Biochemist: The target is a putative maleylacetoacetate isomerase from Vibrio: MLTLYDYWRSSASYRVRIALEVKGIEYQKVEVNIAPGSDQQLAQEYVNVNPNKLVPCLEDGELRLHQSLAIIEYLDEACSPNSLRLIPQDQAVRYQAKSLAYDICCDVHPLNNLRVLKQLTRQFGAEEEQKQQWYTKWLTEGFAPLEKRLSGYEGKYSLGDDVTLVDCCLIPQLYNAHRFNLDMTNFPRISDIERNCLSLASFQRAVPTQPI

The starting design is a 66-residue minibinder: GKRYSAFLSDEATNRFTQLYLDYMRSLLAVGDSNDKERARLYEEFQRRYREILEEDDDEDDDDYDF

Co-folded model of the target and the binder:
Amino acid sequence: MLTLYDYWRSSASYRVRIALEVKGIEYQKVEVNIAPGSDQQLAQEYVNVNPNKLVPCLEDGELRLHQSLAIIEYLDEACSPNSLRLIPQDQAVRYQAKSLAYDICCDVHPLNNLRVLKQLTRQFGAEEEQKQQWYTKWLTEGFAPLEKRLSGYEGKYSLGDDVTLVDCCLIPQLYNAHRFNLDMTNFPRISDIERNCLSLASFQRAVPTQPI
Amino acid sequence: GKRYSAFLSDEATNRFTQLYLDYMRSLLAVGDSNDKERARLYEEFQRRYREILEEDDDEDDDDYDF
């Protein structure tokens, strides 16, 4: 039985939930509340699971994996190799899929992670409006080249008519873009992809929903 | 008014998630070629989200004591 150590509002955990749902993999969720004031990721019982003190973390027997991109690759290759591959096997698109997903996961999301926003306040006294401006800056600078690159592909989703790793990373970032009221009118290709992904039951099941 | 932040209450976040899903369903029903209706739905989505934020802002923001 796979276990996902999850926080429902975490963008990186959301990527893994999408991957699990799209591939039809059964799993158990364990909530790790990382909200300010709760900080369960810092408790010793979670540090014993993941010393990086982050979500997501996937547990499969003795294996414990952190990093959403590594987790999705593991799901693709070790857990469900015969279902739809989120990392395309076709060499023509495989590395473009990784490159697009890495732009989101390595160059956009980390700059806007909760830990960075908290440090802006703690170290520099940033107010909420200043953090909003910071967040909006990095989203806009990430989405502009992404819009251009994605417009070079056809199909319902990022790289055609099959869901890929890119969609798993893009949708959580778009959810947050809307929470921060980013103006999406300059990103029509991204917006079309978003609508088409969210028409799928798998993506709908993966949306942030507070645990009972 | 105040811009949106990462620190919405859990209740406001749940309401936003439902609003987001409703917005996506509406977009699917309109189709790709109706730019005017898609723009109207986007504006309505943003308006409803601002209402959620205003209701969340009426809670205990100034009770926070460090």

How does it sit?

Structural biologist: Every structure and outcome here is predicted, and none is measured. The binder has two helices with a loop at each end. Its first helix lays Phe16, Thr17, Tyr20, Leu21 and Met24 across a target surface that includes Tyr175, His178, Leu198 and Val207. Binder Asp10 and Thr13 meet target Trp8 and Arg9, while the second helix rests against target His178 and Arg179. The N-terminal loop reaches target Glu128 and Phe180.

Biochemist: What do F16Y and T17S do in the first helix?

Structural biologist: They give a better predicted binder, which becomes the incumbent, the design that further edits build on. Binder Tyr16 keeps the ring's packing against target Tyr175, His178 and Arg179, and adds hydrogen bonds to the backbones of Tyr175 and Arg179. Binder Ser17 retains threonine's hydrogen bonds to target Tyr175 and Pro208 but loses contact with Val207. The added hydroxyl may explain the gain, though neither edit is tested alone.

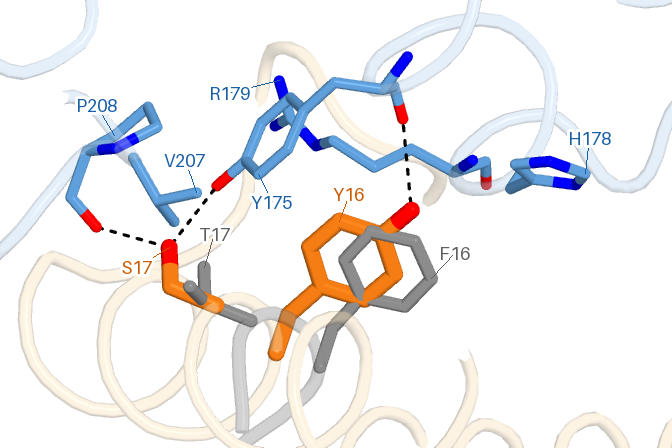
F16Y and T17S beside target Tyr175, His178, Arg179, Val207 and Pro208, with old side chains gray, new ones orange and target residues blue. Only one of the repeated predictions is pictured each time, with dashes for its possible hydrogen bonds; only those that persist from model to model count as bonds in the text.

Biochemist: What about A6L in the N-terminal loop?

Structural biologist: Predicted binding is about the same, so the incumbent stays. Alanine only grazes the target, whereas leucine nestles against target Leu117, Lys131 and Phe180. Meanwhile, binder Ser5 loses its hold on target Arg179 and Phe180, so one set of contacts may simply replace another.

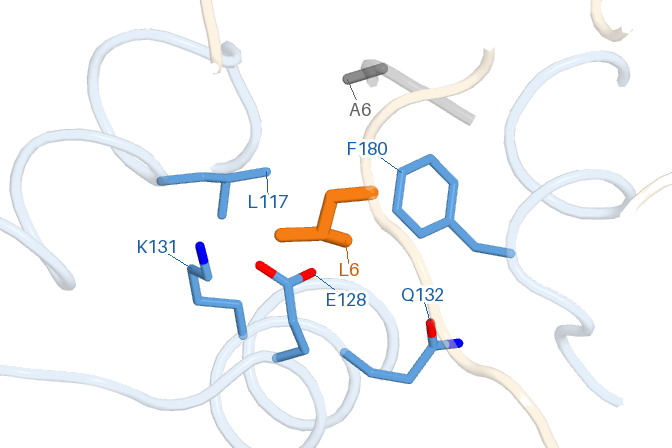
A6L near target Leu117, Lys131 and Phe180, with the old binder overlaid on the new pose.

Biochemist: And D10E, at the start of the first helix?

Structural biologist: It is computed to be neutral and is not kept. The longer acid preserves the salt bridge to target Arg9 and adds hydrogen bonds to target Tyr7 and Trp8. Binder Thr13 loses its hydrogen bond to that arginine, perhaps offsetting them.

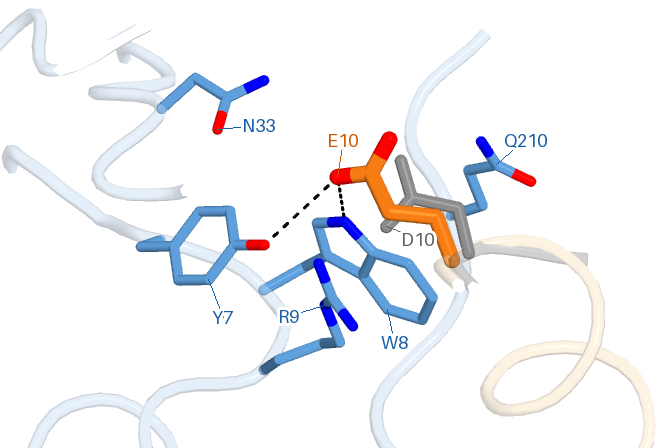
D10E beside target Tyr7, Trp8 and Arg9.

Biochemist: How does a design with S9Y in the loop and L21H in the first helix fare?

Structural biologist: It is a far poorer predicted binder and is dropped. In the incumbent, Ser9 just brushes target Arg9, and Leu21 lies against target Gln204 and Val207. The edited binder cannot be placed reliably, so its contacts are unknown. Polar histidine may suit that patch badly, or tyrosine may crowd the loop, but the effects cannot be separated.

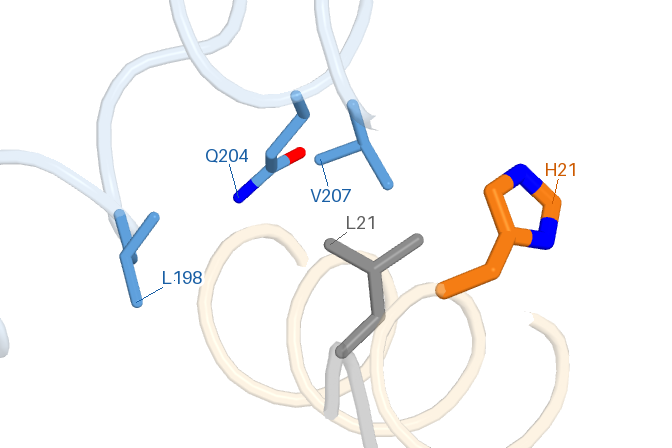
L21H with target Leu198, Gln204 and Val207.

Biochemist: What happens with S9G and E11N, where loop meets helix?

Structural biologist: The prediction hardly moves, and neither is kept. Before and after, binder position 9 only skims target Arg9, as position 11 does target Gln210. Neither side chain seems to contribute much to the interface.

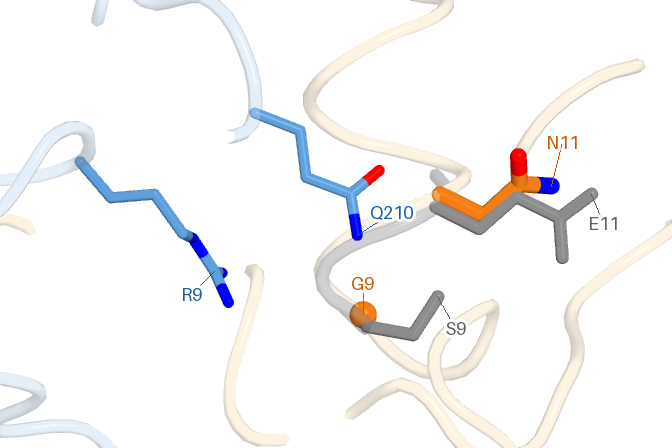
S9G and E11N near target Arg9 and Gln210.

Biochemist: And Y64S in the C-terminal tail?

Structural biologist: That design is predicted to bind about as well as the incumbent, which stays. The tyrosine has no stable partner here, and serine makes only glancing contact with target Arg9, so removing the ring apparently costs little.

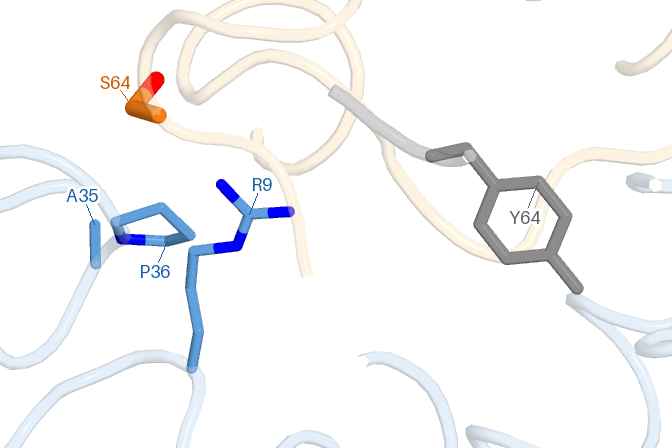
Y64S near target Arg9, Ala35 and Pro36, with the old binder overlaid on the new pose.

Biochemist: Suppose A6L comes with L28E, late in the first helix?

Structural biologist: The pair is computed to be neutral and is set aside. Binder Leu6 again makes fuller contact than alanine with target Lys131 and Phe180. Binder Glu28 keeps leucine's contact with target Ser199 but loses the one with Arg195.

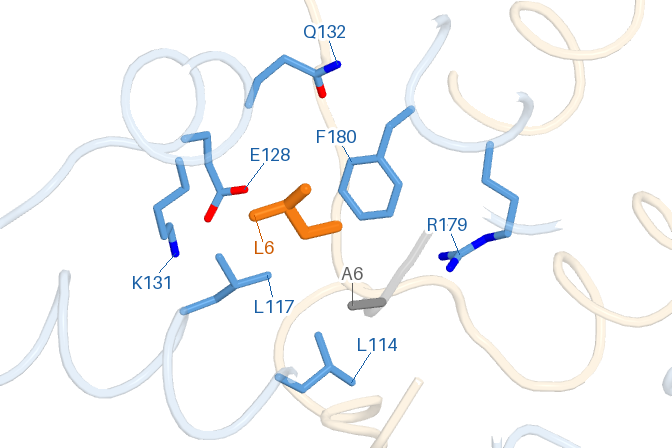
A6L among target Leu114, Leu117, Lys131 and Phe180.

Biochemist: What about S9A with Y64N, one in each terminal loop?

Structural biologist: Predicted binding stays level, and the incumbent stands. Binder Ala9, like serine, scarcely meets target Arg9. Binder Asn64 replaces an unengaged ring and only brushes target Tyr7, Arg9, Ala35 and Pro36. Both positions appear peripheral in this design.

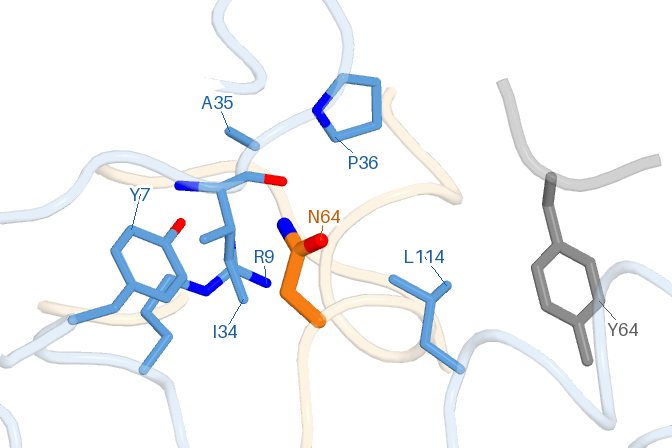
Y64N near target Tyr7, Arg9, Ala35 and Pro36, with the old binder overlaid on the new pose.

Biochemist: And L28E by itself?

Structural biologist: It makes no appreciable computed difference and is not retained. Glutamate again touches target Ser199 and gives up leucine's packing against target Arg195. No salt bridge appears, a reminder that placing an acid near an arginine does not guarantee pairing.

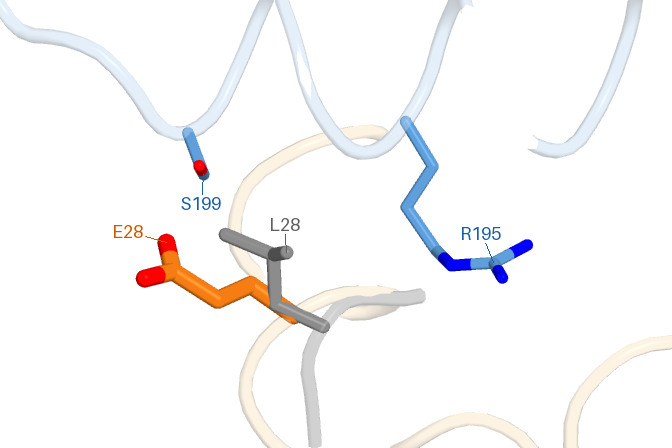
L28E beside target Arg195 and Ser199.

Biochemist: What does L53Q do in the second helix?

Structural biologist: It is computed to be favorable and joins F16Y and T17S in the incumbent. Leucine has no lasting target contact, but glutamine, with its polar amide, hydrogen bonds to target Asn181, a plausible source of the gain. The binder's N-terminal loop also resettles, which may contribute: Ser5 trades target Arg179 and Phe180 for a hydrogen bond to target Glu128, while binder Phe7 gains target Phe180 and binder Leu8 gains target Arg179.

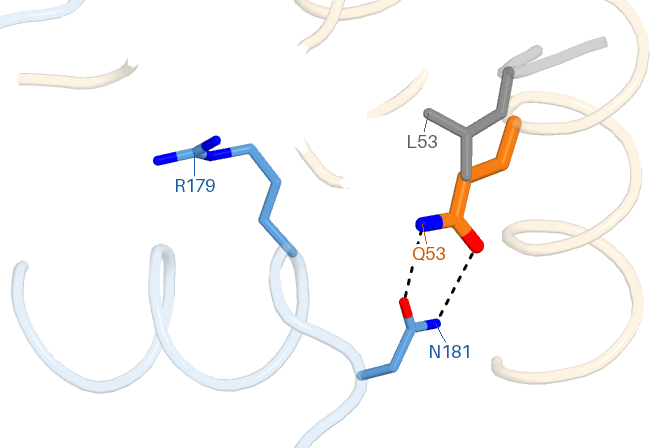
L53Q beside target Arg179 and Asn181.

Biochemist: How about F7T in that loop?

Structural biologist: The result is a poorer predicted binder, so phenylalanine stays. Its ring lies against target Glu128, Lys131 and Phe180, whereas threonine hardly reaches Glu128. Binder Ser5 and Leu8 lose their new contacts too, suggesting that the large ring steadies the loop.

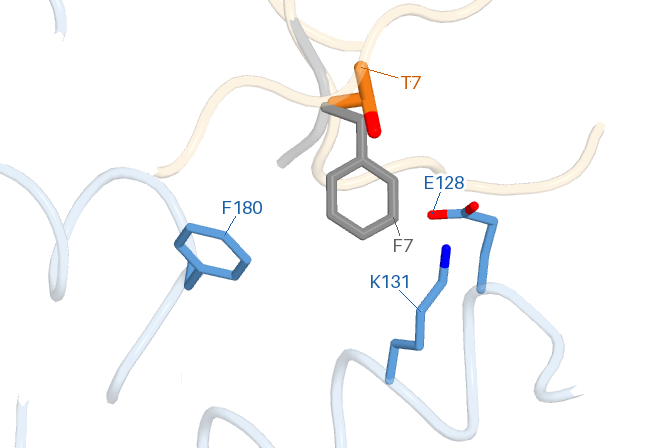
F7T with target Glu128, Lys131 and Phe180.

Biochemist: And A6E in the same loop, with D65L in the tail?

Structural biologist: Together they are computed to be unfavorable and are dropped. In the incumbent, Ala6 makes a backbone hydrogen bond to target Arg179, and binder Asp65 forms a salt bridge with that arginine. After the edits the binder shifts: its Glu6 rests against target Leu114, Leu117 and Phe180, and its Leu65 only grazes target Pro36. Losing the charge pair is a reasonable explanation, but either edit could be responsible.

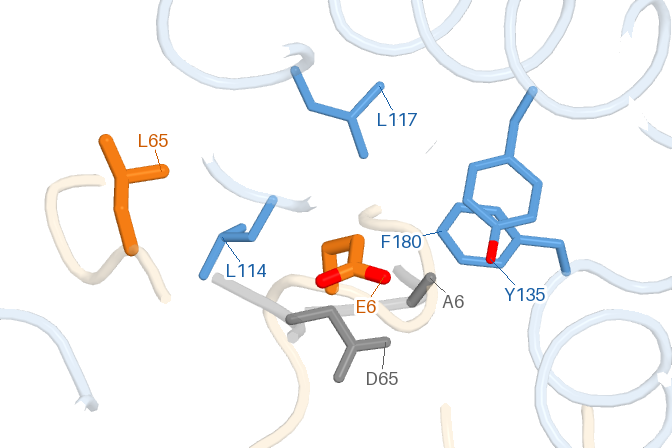
A6E and D65L with target Leu114, Leu117, Tyr135 and Phe180, the old binder overlaid on the new pose.

Biochemist: What if A6P is paired with T13Y in the first helix?

Structural biologist: The design roughly ties with the incumbent in predicted binding and does not replace it. Binder Pro6 keeps the backbone hydrogen bond to target Arg179. Binder Tyr13 still meets target Trp8 and Arg9, as threonine does, and extends to Tyr175, Arg179 and Pro208. The contacts do not explain why this broader footprint brings no gain.

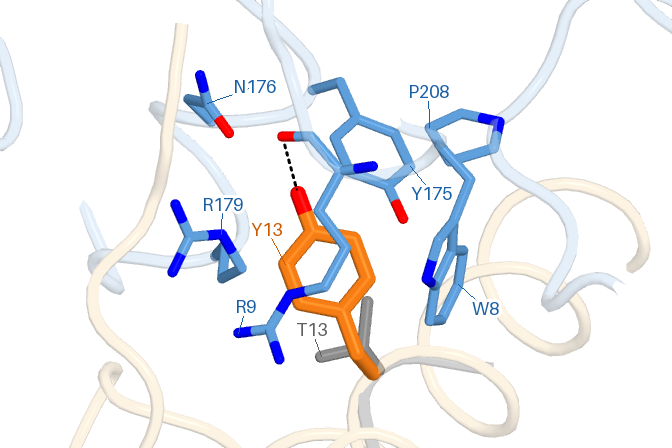
T13Y among target Trp8, Arg9, Tyr175, Arg179 and Pro208.

Biochemist: How do F7L and D65E fare in the terminal loops?

Structural biologist: They make a poorer predicted binder, and neither is kept. Both preserve the general chemistry, yet neither new residue holds a steady target contact. The ring's packing against target Glu128, Lys131 and Phe180 disappears, as does the salt bridge to target Arg179. Shape and length probably matter, though each edit's share is unknown.

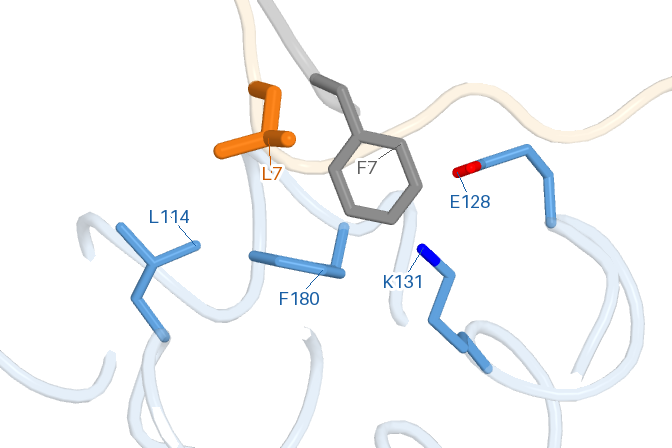
F7L near target Leu114, Glu128, Lys131 and Phe180.

Biochemist: What about Y49R in the second helix?

Structural biologist: This edit is computed to be unfavorable, so tyrosine remains. Both side chains lie against target Arg179 and hydrogen bond to its backbone, and arginine adds a bond to the backbone of target His178. However, the binder moves, its Ala6 losing target Arg179 and Phe180 and its Tyr16 losing target His178. Those losses may outweigh the extra bond.

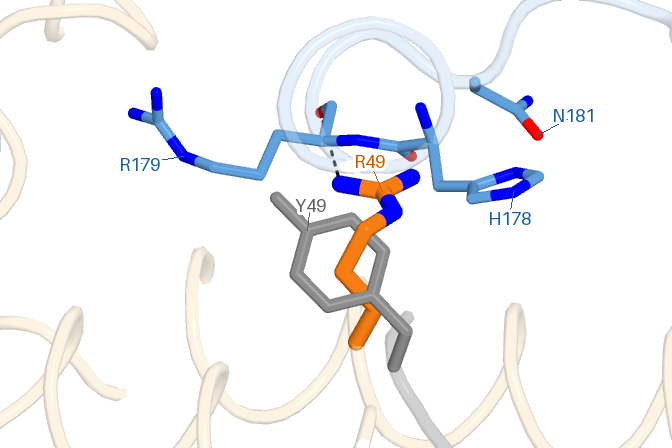
Y49R beside target His178, Arg179 and Asn181.

Biochemist: And Y16R in the first helix?

Structural biologist: That is a far poorer predicted binder, and the incumbent stays. Arginine hydrogen bonds to the backbone of target Arg179, but gives up tyrosine's contacts with target Tyr175 and His178 and brings a positive charge close to that of Arg179. Repulsion and lost ring packing are the likely causes. Binder Tyr49 also loses its hydrogen bond to the target backbone.

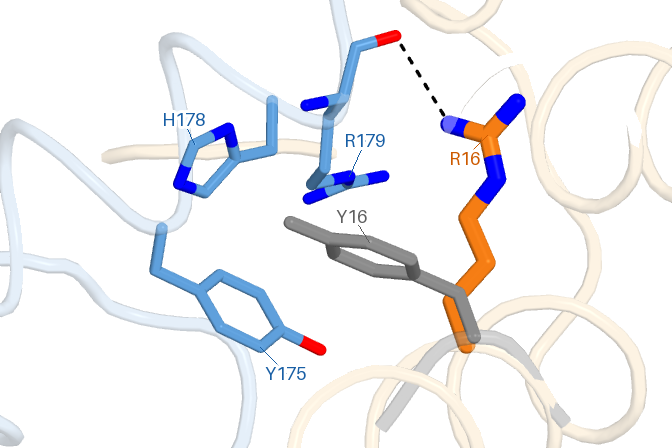
Y16R beside target Tyr175, His178 and Arg179.

Biochemist: Which design is best overall?

Structural biologist: The one carrying F16Y, T17S and L53Q, a far better predicted binder than the start, with a confidently modelled interface: GKRYSAFLSDEATNRYSQLYLDYMRSLLAVGDSNDKERARLYEEFQRRYREIQEEDDDEDDDDYDF

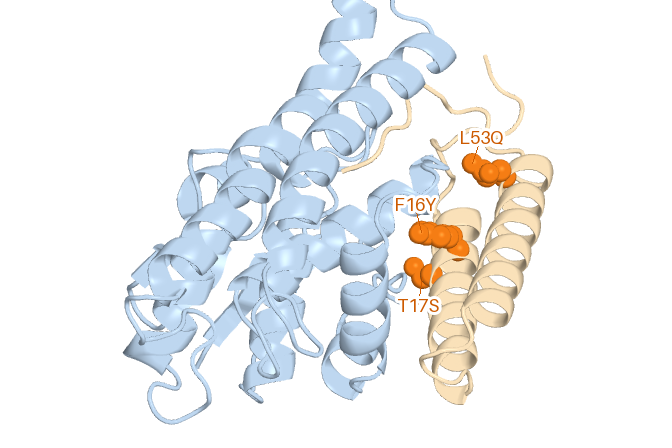
The whole final complex, with the target pale blue, the binder pale orange and the side chains from F16Y, T17S and L53Q as orange spheres.

Biochemist: So what does this target want from a binder?

Structural biologist: The predictions favor aromatic side chains around target Tyr175, His178 and Arg179, especially binder Tyr16 and Tyr49, which combine packing with hydrogen bonds to the target backbone. They also favor a neutral amide at binder position 53, facing target Asn181, and a large ring at position 7, against target Lys131 and Phe180. A small hydroxyl residue at 17, leucine at 21 and a short acid at 65 look suitable, although that evidence comes from paired edits. Binder Tyr20, Met24, Phe45 and Phe66 also line the modelled interface, but no edit tests them.

Binder positions 6, 9, 10, 11, 13, 28 and 64 accept some substitutions without predicted gain, even when contacts are added. The predictions argue against shrinking binder Phe7, combining S9Y with L21H, or putting arginine at position 16 or 49, beside the already positive target Arg179.